# Side-chain substitutions in a minibinder against a cassava helical-domain protein

The starting design is a 79-residue minibinder that lies with its first and third helices against a mostly helical surface. Its target is a bifunctional inhibitor/plant lipid transfer protein/seed storage helical domain-containing protein from Manihot esculenta. All structures and binding effects described here are computed, and none is an experimental finding.

Target sequence: MKMMSLWGLGLALLVVTANQVHASVCPEVISALSPCHDFLVGSDQSPTSSCCVSAQNLNSGATDQPKRTHLCECFQQLIYILGIKVDKAKQLPTLCSIHNAVPVDPNVDCTK

Starting design: SEEAREKAIGLAKLGKRLVRKAKRLIKRKPNRRAERLVRQLERAVDRVENKGEVNEEAVETLTALVSALVAVVAEIEAQ

Predicted complex (target, then binder):
Amino acid sequence: MKMMSLWGLGLALLVVTANQVHASVCPEVISALSPCHDFLVGSDQSPTSSCCVSAQNLNSGATDQPKRTHLCECFQQLIYILGIKVDKAKQLPTLCSIHNAVPVDPNVDCTK
Amino acid sequence: SEEAREKAIGLAKLGKRLVRKAKRLIKRKPNRRAERLVRQLERAVDRVENKGEVNEEAVETLTALVSALVAVVAEIEAQ
Repeated sequence: MKMMSLWGLGLALLVVTANQVHASVCPEVISALSPCHDFLVGSDQSPTSSCCVSAQNLNSGATDQPKRTHLCECFQQLIYILGIKVDKAKQLPTLCSIHNAVPVDPNVDCTK
Repeated sequence: SEEAREKAIGLAKLGKRLVRKAKRLIKRKPNRRAERLVRQLERAVDRVENKGEVNEEAVETLTALVSALVAVVAEIEAQ
């Protein structure tokens, strides 16, 4: 195997390793939850319709266990880093009528 | 688009919150990558909030900067 293959694998591993430290950081999750800011970290007591549509779209894309695990881990990191209110994050699926939602809990085992 | 406008505004609000957290952390654990990202994110937030640049490019820029700074903050806190 040539140096390009090793660099490709090394770059992918570095991106995955940096993105595994960073792989709990999910640009699509951050973007999708941005309409939810005033509910999740602010004073709003209910999510807007835009927030709910984005949350539904995000959840529906997590169609298998690896994707659900990834999304769950993203939530845990973002709750911690962005200071998301845990009680509001847990309520979001119910308030938006999201069925079979990915767990939103800083203490859950995301592999289940 | 109106979807891009709403996302950009929300991202700018998240970005401001993240900047405050990152600045407190950098005071305790200085980090040049975090300092650069904070400055970049502050400028991107300013373009949305004070110059009204609420378009898809702003969404992409803010998403990338927020993601990068969250990752660096997580690295620093894990040390």

On helix 1, the binder's L11, L14 and L18 cover the target's I30, S34, H37 and L82. The binder's K13 forms a salt bridge with target D38, while its R17 and K21 hydrogen-bond to the target backbone from Y80 to L82. Helix 3 meets target P27, I30, Y80 and I81. Each variant is made from, and compared with, the best design so far, here called the parent sequence.

## 1. L11N

It would seem that L11N leaves predicted affinity for the target lower. Leucine on helix 1 lies against target I30 and S34, whereas asparagine only hydrogen-bonds to S34. The bonds from binder E6 to target S50 and from binder K21 to the target I81 backbone also disappear. A polar amide may be costly to bury beside an isoleucine. The substitution is dropped.

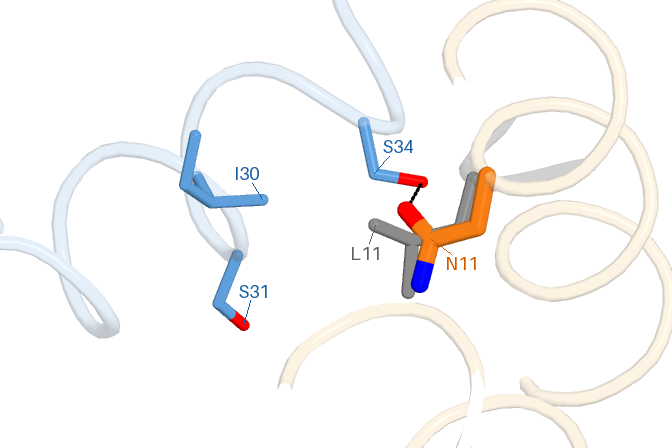
L11N beside target I30, S31 and S34, with the old side chain in gray, the new one in orange and target residues in blue. Here and below, any dashes link polar atoms that lie close in one sampled model; only those that persist from model to model count as bonds in the text.

## 2. L11A

In silico, L11A should not appreciably alter affinity for the target. Alanine gives up target I30 and only grazes S34, and binder K7 loses its backbone hydrogen bond to S34. Leucine's bulk thus appears dispensable, suggesting that asparagine suffered more from its polarity than from its size. The parent sequence is retained.

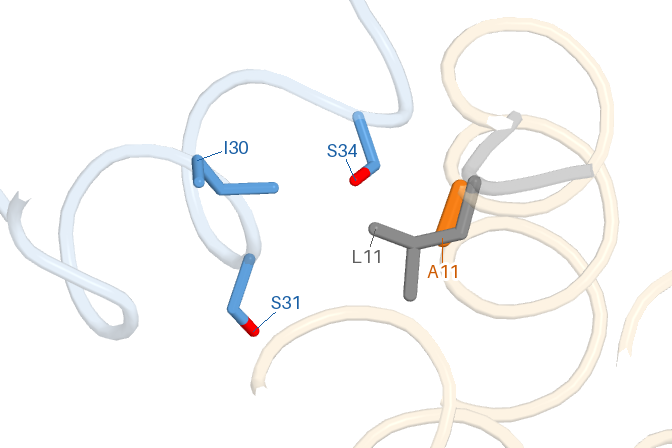
L11A with target I30, S31 and S34.

## 3. E77A

The short version for E77A: likely no change in predicted binding. Glutamate on helix 3 rests against target Y80 and hydrogen-bonds to it, while alanine scarcely reaches it. Binder K21 also loses its bond to the Y80 backbone. These interactions may be worth little because water can replace them. Glutamate stays.

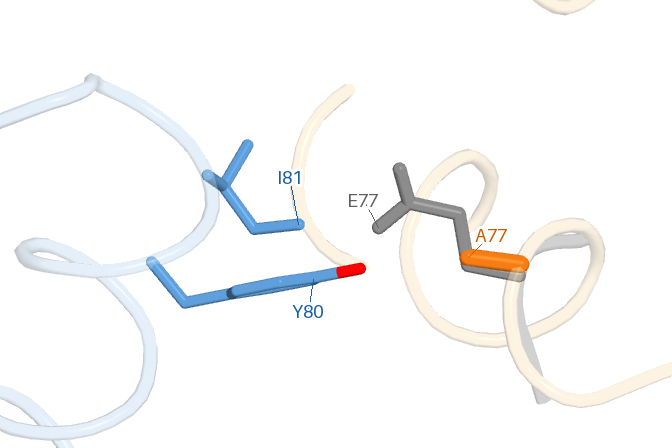
E77A with target Y80 and I81.

## 4. K7D

Under K7D, the interface with the target is predicted to become weaker. Lysine on helix 1 makes a backbone hydrogen bond with target S34, and aspartate also bonds to that serine. However, the binder shifts, and its K21 releases the target Y80 backbone. A short, negative side chain may favor a less suitable placement of the helix. Lysine is kept.

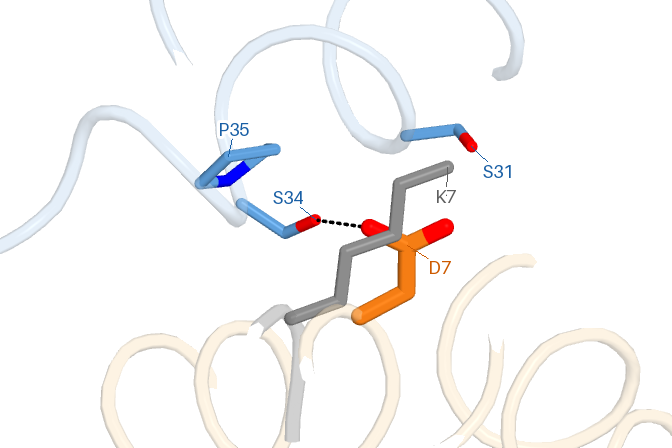
K7D with target S31, S34 and P35.

## 5. K13M and K21Y

Together, K13M and K21Y likely disfavor complex formation in the model. Methionine keeps lysine's contact with target H37 but cannot form the salt bridge to D38. Further along helix 1, tyrosine lies against target Y80 and I81 without lysine's hydrogen bonds to their backbone. Either loss could be responsible, and neither substitution is carried forward.

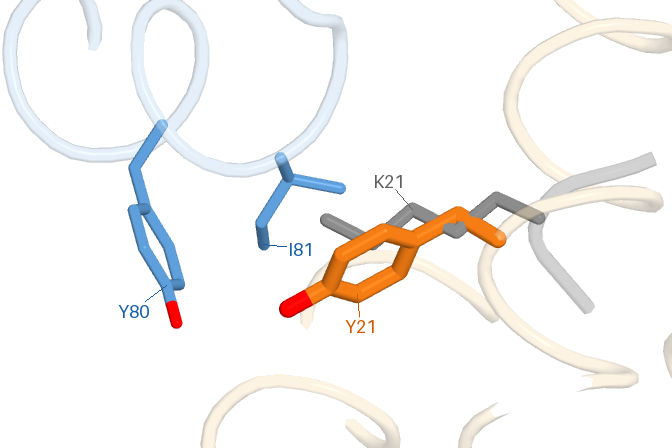
K21Y with target Y80 and I81.

## 6. K21R

The K21R variant's predicted affinity probably rises above that of the parent sequence. Arginine preserves lysine's hydrogen bonds to the backbone of target Y80 and I81, along with its contact with I81, and additionally reaches L82. The gain plausibly comes from covering more of this hydrophobic patch. This variant becomes the parent sequence.

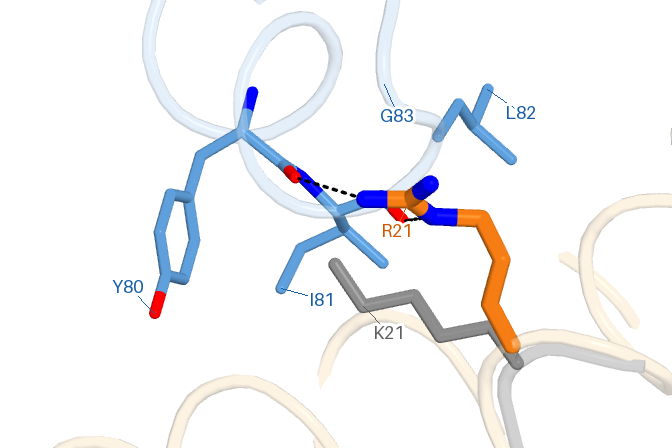
K21R with target Y80, I81, L82 and G83.

## 7. G10D and L14W

It would seem that G10D and L14W together leave computed affinity higher. Glycine hardly meets target S34 and H37, whereas aspartate sits against S34 and P35. Leucine at binder position 14 touches S34 and H37; tryptophan extends this to target L40, V41, L82 and I84 and hydrogen-bonds to the backbone of L33 and S34. Binder K7 now touches and bonds to target S31, while binder L11 loses target I30.

The large indole ring appears to fill a hydrophobic hollow between target helices, although this variant cannot separate its contribution from that of aspartate. Both substitutions enter the parent sequence.

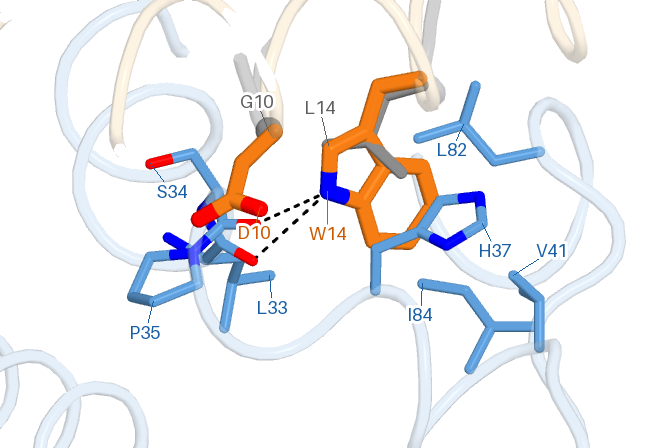
L14W and G10D with target L33, S34, P35, H37, V41, L82 and I84.

## 8. L11I and A74R

In silico, L11I with A74R should lower affinity for the target. Isoleucine touches target S34, as leucine does. On helix 3, alanine only brushes target Q77 and I81, while arginine leans on Q77 and hydrogen-bonds to it. Binder V70 also gains target V25. These added contacts do not explain the decline, which cannot be assigned to either substitution. Both are discarded.

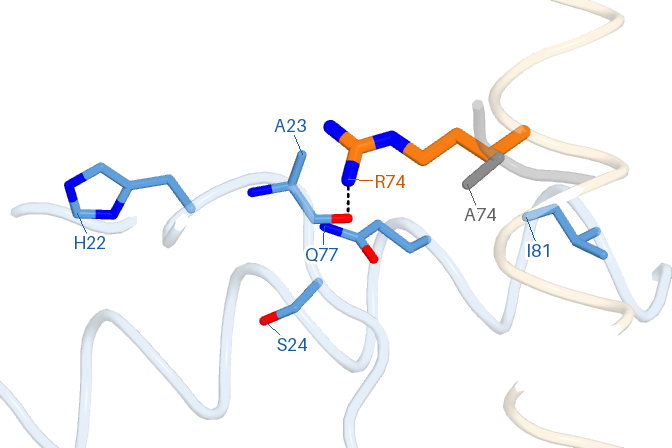
A74R with target H22, A23, S24, Q77 and I81.

## 9. T63V

The short version for T63V: likely better binding, by prediction. In the parent sequence, this helix 3 threonine makes only marginal contact with target P27. Valine settles against both P27 and S31. The side chains are similar in shape, so exchanging a hydroxyl for a methyl group probably gives a better match to the nonpolar proline ring. Valine is carried forward.

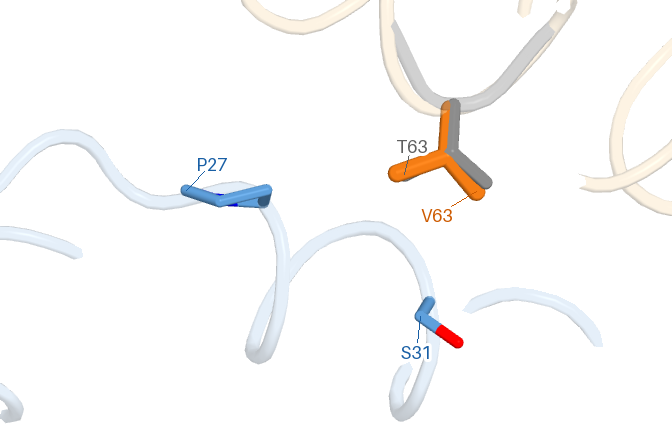
T63V with target P27 and S31, the old binder laid onto the new pose.

## 10. R21I

Under R21I, the modelled interface becomes neither stronger nor weaker. Isoleucine retains target L82 but loses arginine's contact with I81 and its backbone hydrogen bonds to Y80 and I81. Binder A74 now meets target I81, and binder E77 no longer bonds to target Y80. Arginine's hydrogen bonds therefore seem replaceable, perhaps because nonpolar contact compensates. The parent sequence keeps arginine.

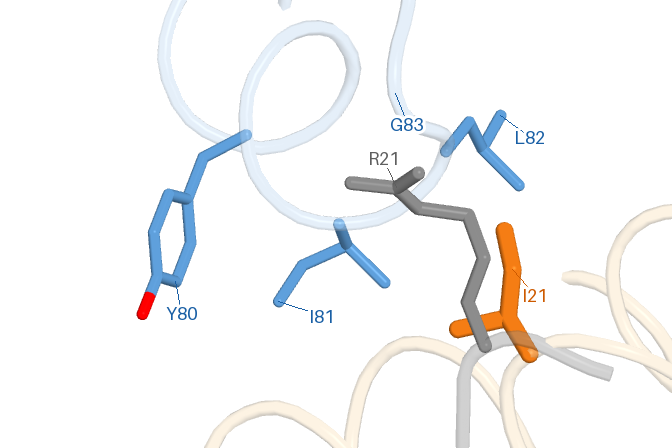
R21I with target Y80, I81, L82 and G83.

## 11. Q40E

Q40E likely leaves predicted complex formation unaffected. The position lies on helix 2, where neither glutamine nor glutamate makes lasting contact with the target, so the added charge presumably remains in solvent. The substitution is not adopted.

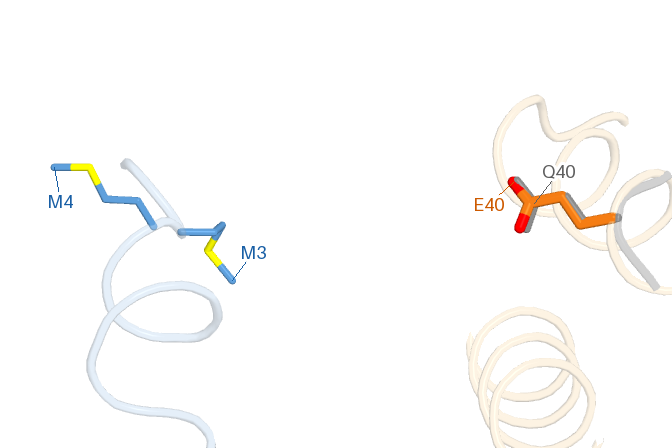
Q40E with target M3 and M4.

## 12. R17S

The R17S variant's computed affinity probably sinks below that of the parent sequence. Arginine on helix 1 lies across target V41 and hydrogen-bonds to the backbone of L82 and G83. Serine bonds to target H37 instead. Binder K13 gains a backbone bond with H37 and binder V70 reaches target L82, but binder R21 loses target I81. The new contacts apparently cannot replace a long side chain that links separate parts of the site. Arginine remains.

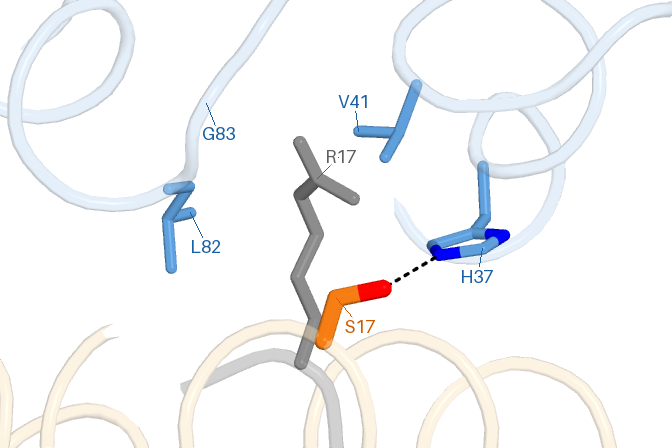
R17S with target H37, V41, L82 and G83.

## 13. W14L

It would seem that W14L leaves predicted affinity far lower. Leucine keeps target H37 and L82 but loses tryptophan's contacts with S34, L40, V41 and I84, as well as the hydrogen bond to the S34 backbone. The binder also moves on the target. Because binder D10 is still present, this reversal isolates tryptophan and supports its role as an anchor in the hollow. The parent sequence is unchanged.

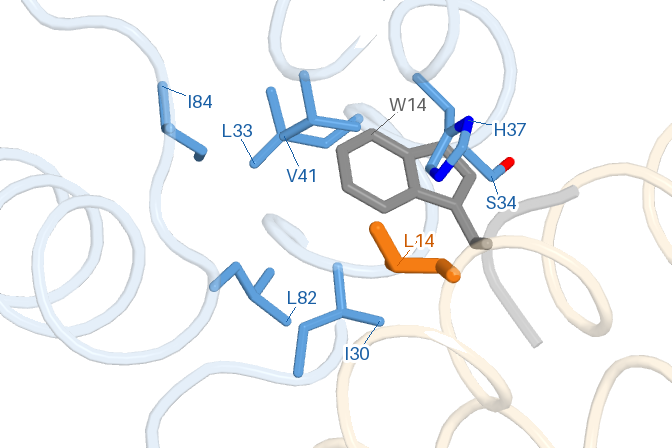
W14L with target I30, L33, S34, H37, V41, L82 and I84.

## 14. D10W and R21K

In silico, D10W with R21K should sharply lower affinity for the target. Tryptophan at binder position 10 touches the same target residues as aspartate, S34 and P35, so its bulk reaches no new partner. Lysine keeps target L82 but loses I81 and the backbone hydrogen bonds. Isoleucine tolerated similar losses in variant 10, so these contacts alone do not explain so large a fall, and the two effects cannot be separated. Neither substitution is kept.

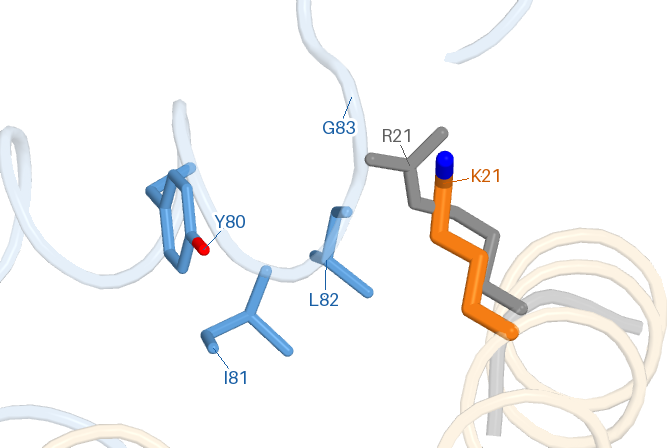
R21K with target Y80, I81, L82 and G83.

## 15. K13T and R47I

The short version for K13T with R47I: likely much worse binding in the model. Threonine still touches target H37, but the salt bridge to D38 is gone. The binder shifts, and its W14 loses the bond to the target S34 backbone. Position 47, on helix 2, has no persistent target contact with either side chain. As in variant 5, loss of the salt bridge is a plausible cause, though an indirect effect of R47I cannot be excluded. Both are set aside.

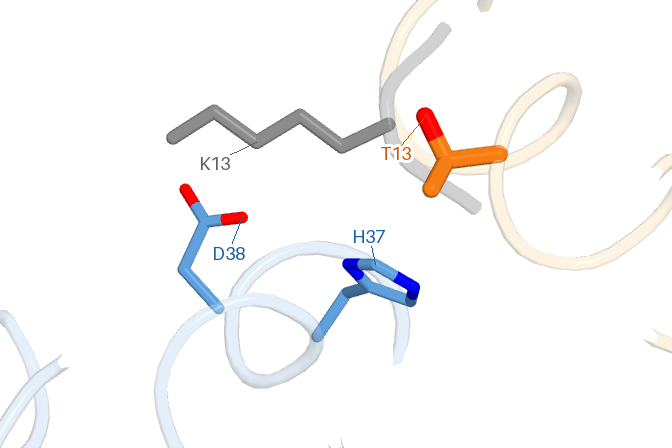
K13T with target H37 and D38.

## 16. A71Y

Under A71Y, the interface is expected to become neither stronger nor weaker. Alanine on helix 3 touches target V21, whereas tyrosine lies along target A23, S24 and V25. The ring seems to trade one peripheral contact for others of similar value. Alanine is retained.

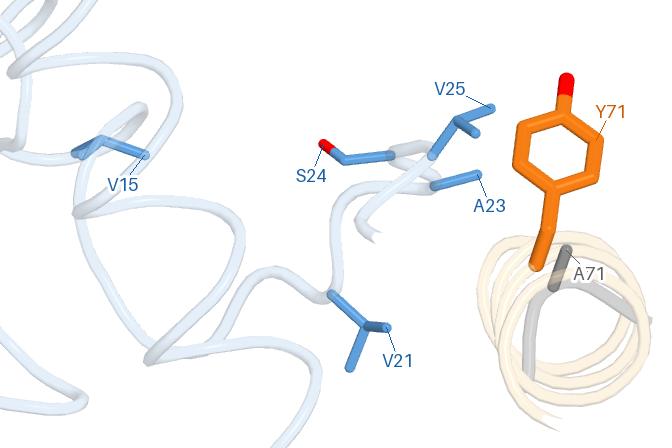
A71Y with target V15, V21, A23, S24 and V25.

## 17. R21P

R21P likely disfavors complex formation, and the predicted loss is large. Proline keeps none of arginine's interactions with target Y80, I81 and L82. It also lacks the backbone NH needed for helical hydrogen bonding and may distort helix 1, which would help explain why it fares so differently from isoleucine. The variant is not carried forward.

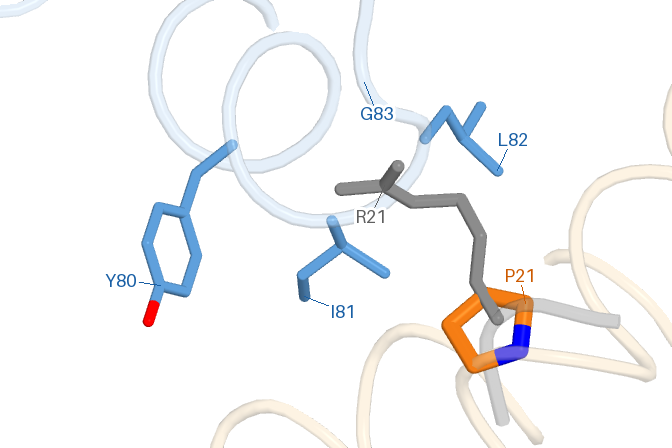
R21P with target Y80, I81, L82 and G83.

## 18. K7T and W14E

With K7T and W14E, predicted affinity probably sinks far below that of the parent sequence. The model finds no reliable placement for this binder, so the new contacts are unknown. The substitutions remove the lysine that bonds to target S31 and the tryptophan that fills the hollow. Burying a carboxylate among target L40, V41 and L82 should be costly, and variant 13 points to position 14, although K7T may contribute. The parent sequence stands.

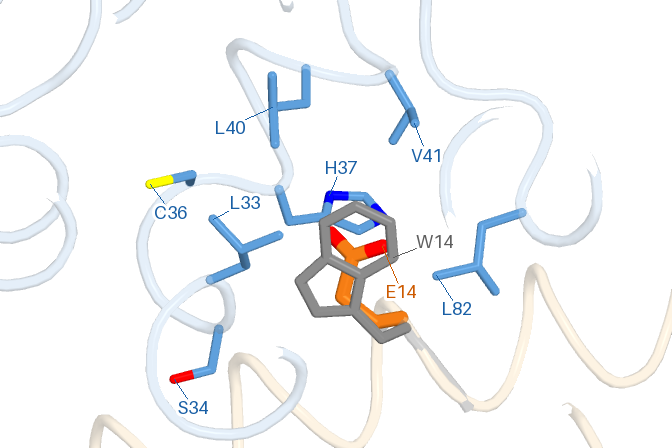
W14E with target L33, S34, C36, H37, L40, V41 and L82, the variant laid onto the earlier design's pose.

## 19. R47Q

It would seem that R47Q leaves computed affinity about where it was. Neither side chain engages the target consistently from helix 2. This tolerance makes K13T the likelier cause of the decline in variant 15, although glutamine is not equivalent to isoleucine. The substitution is not adopted.

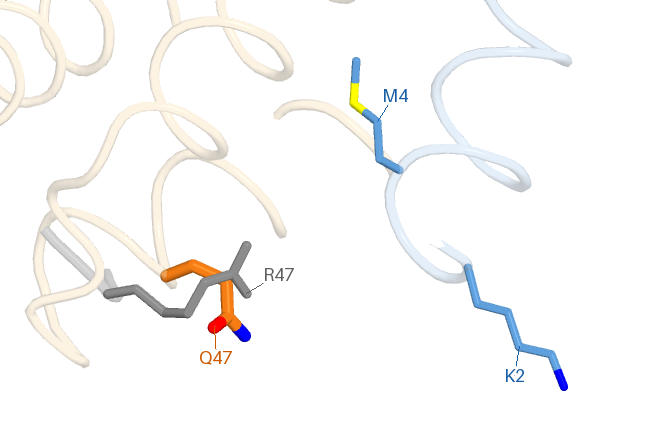
R47Q with target K2 and M4.

## The final design and what the target favors

The best design overall is variant 9, which carries G10D, L14W, K21R and T63V. It is predicted to bind far better than the starting design, and its interface is modelled with confidence.

Final design: SEEAREKAIDLAKWGKRLVRRAKRLIKRKPNRRAERLVRQLERAVDRVENKGEVNEEAVETLVALVSALVAVVAEIEAQ

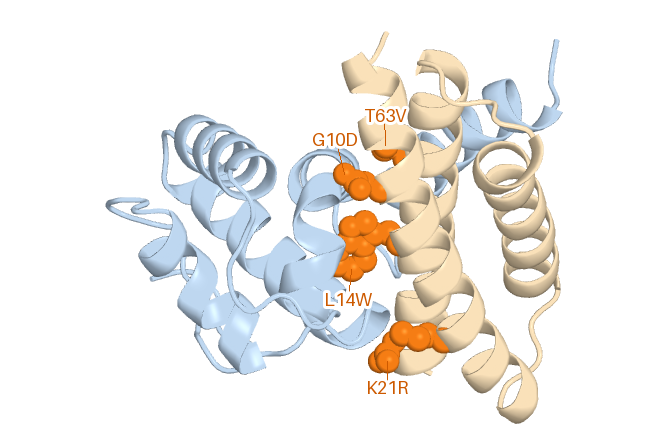
The whole final complex, with the target in pale blue, the binder in pale orange and side chains that differ from the start as orange spheres.

The predictions favor an interface built around tryptophan at binder position 14, filling the hollow lined by target H37, L40, V41, L82 and I84 and bonding to the S34 backbone. Around it, they favor long, basic side chains on helix 1: K7 near target S31, R17 reaching the target L82 and G83 backbone, and probably K13 opposite target D38. Binder position 21 accepts arginine or isoleucine against target L82. Position 10 accommodates aspartate, although its own benefit is untested. On helix 3, valine at position 63 suits target P27, while the unvaried V66, V70 and V73 cover target I30, L78 and I81.

Binder positions 40, 47, 71 and 77 tolerate the single substitutions tried, and position 11 tolerates alanine. The predictions argue against a smaller side chain at binder position 14 or 17, aspartate at 7, asparagine at 11 and proline at 21, and, less certainly, against giving up the positive charge at 13.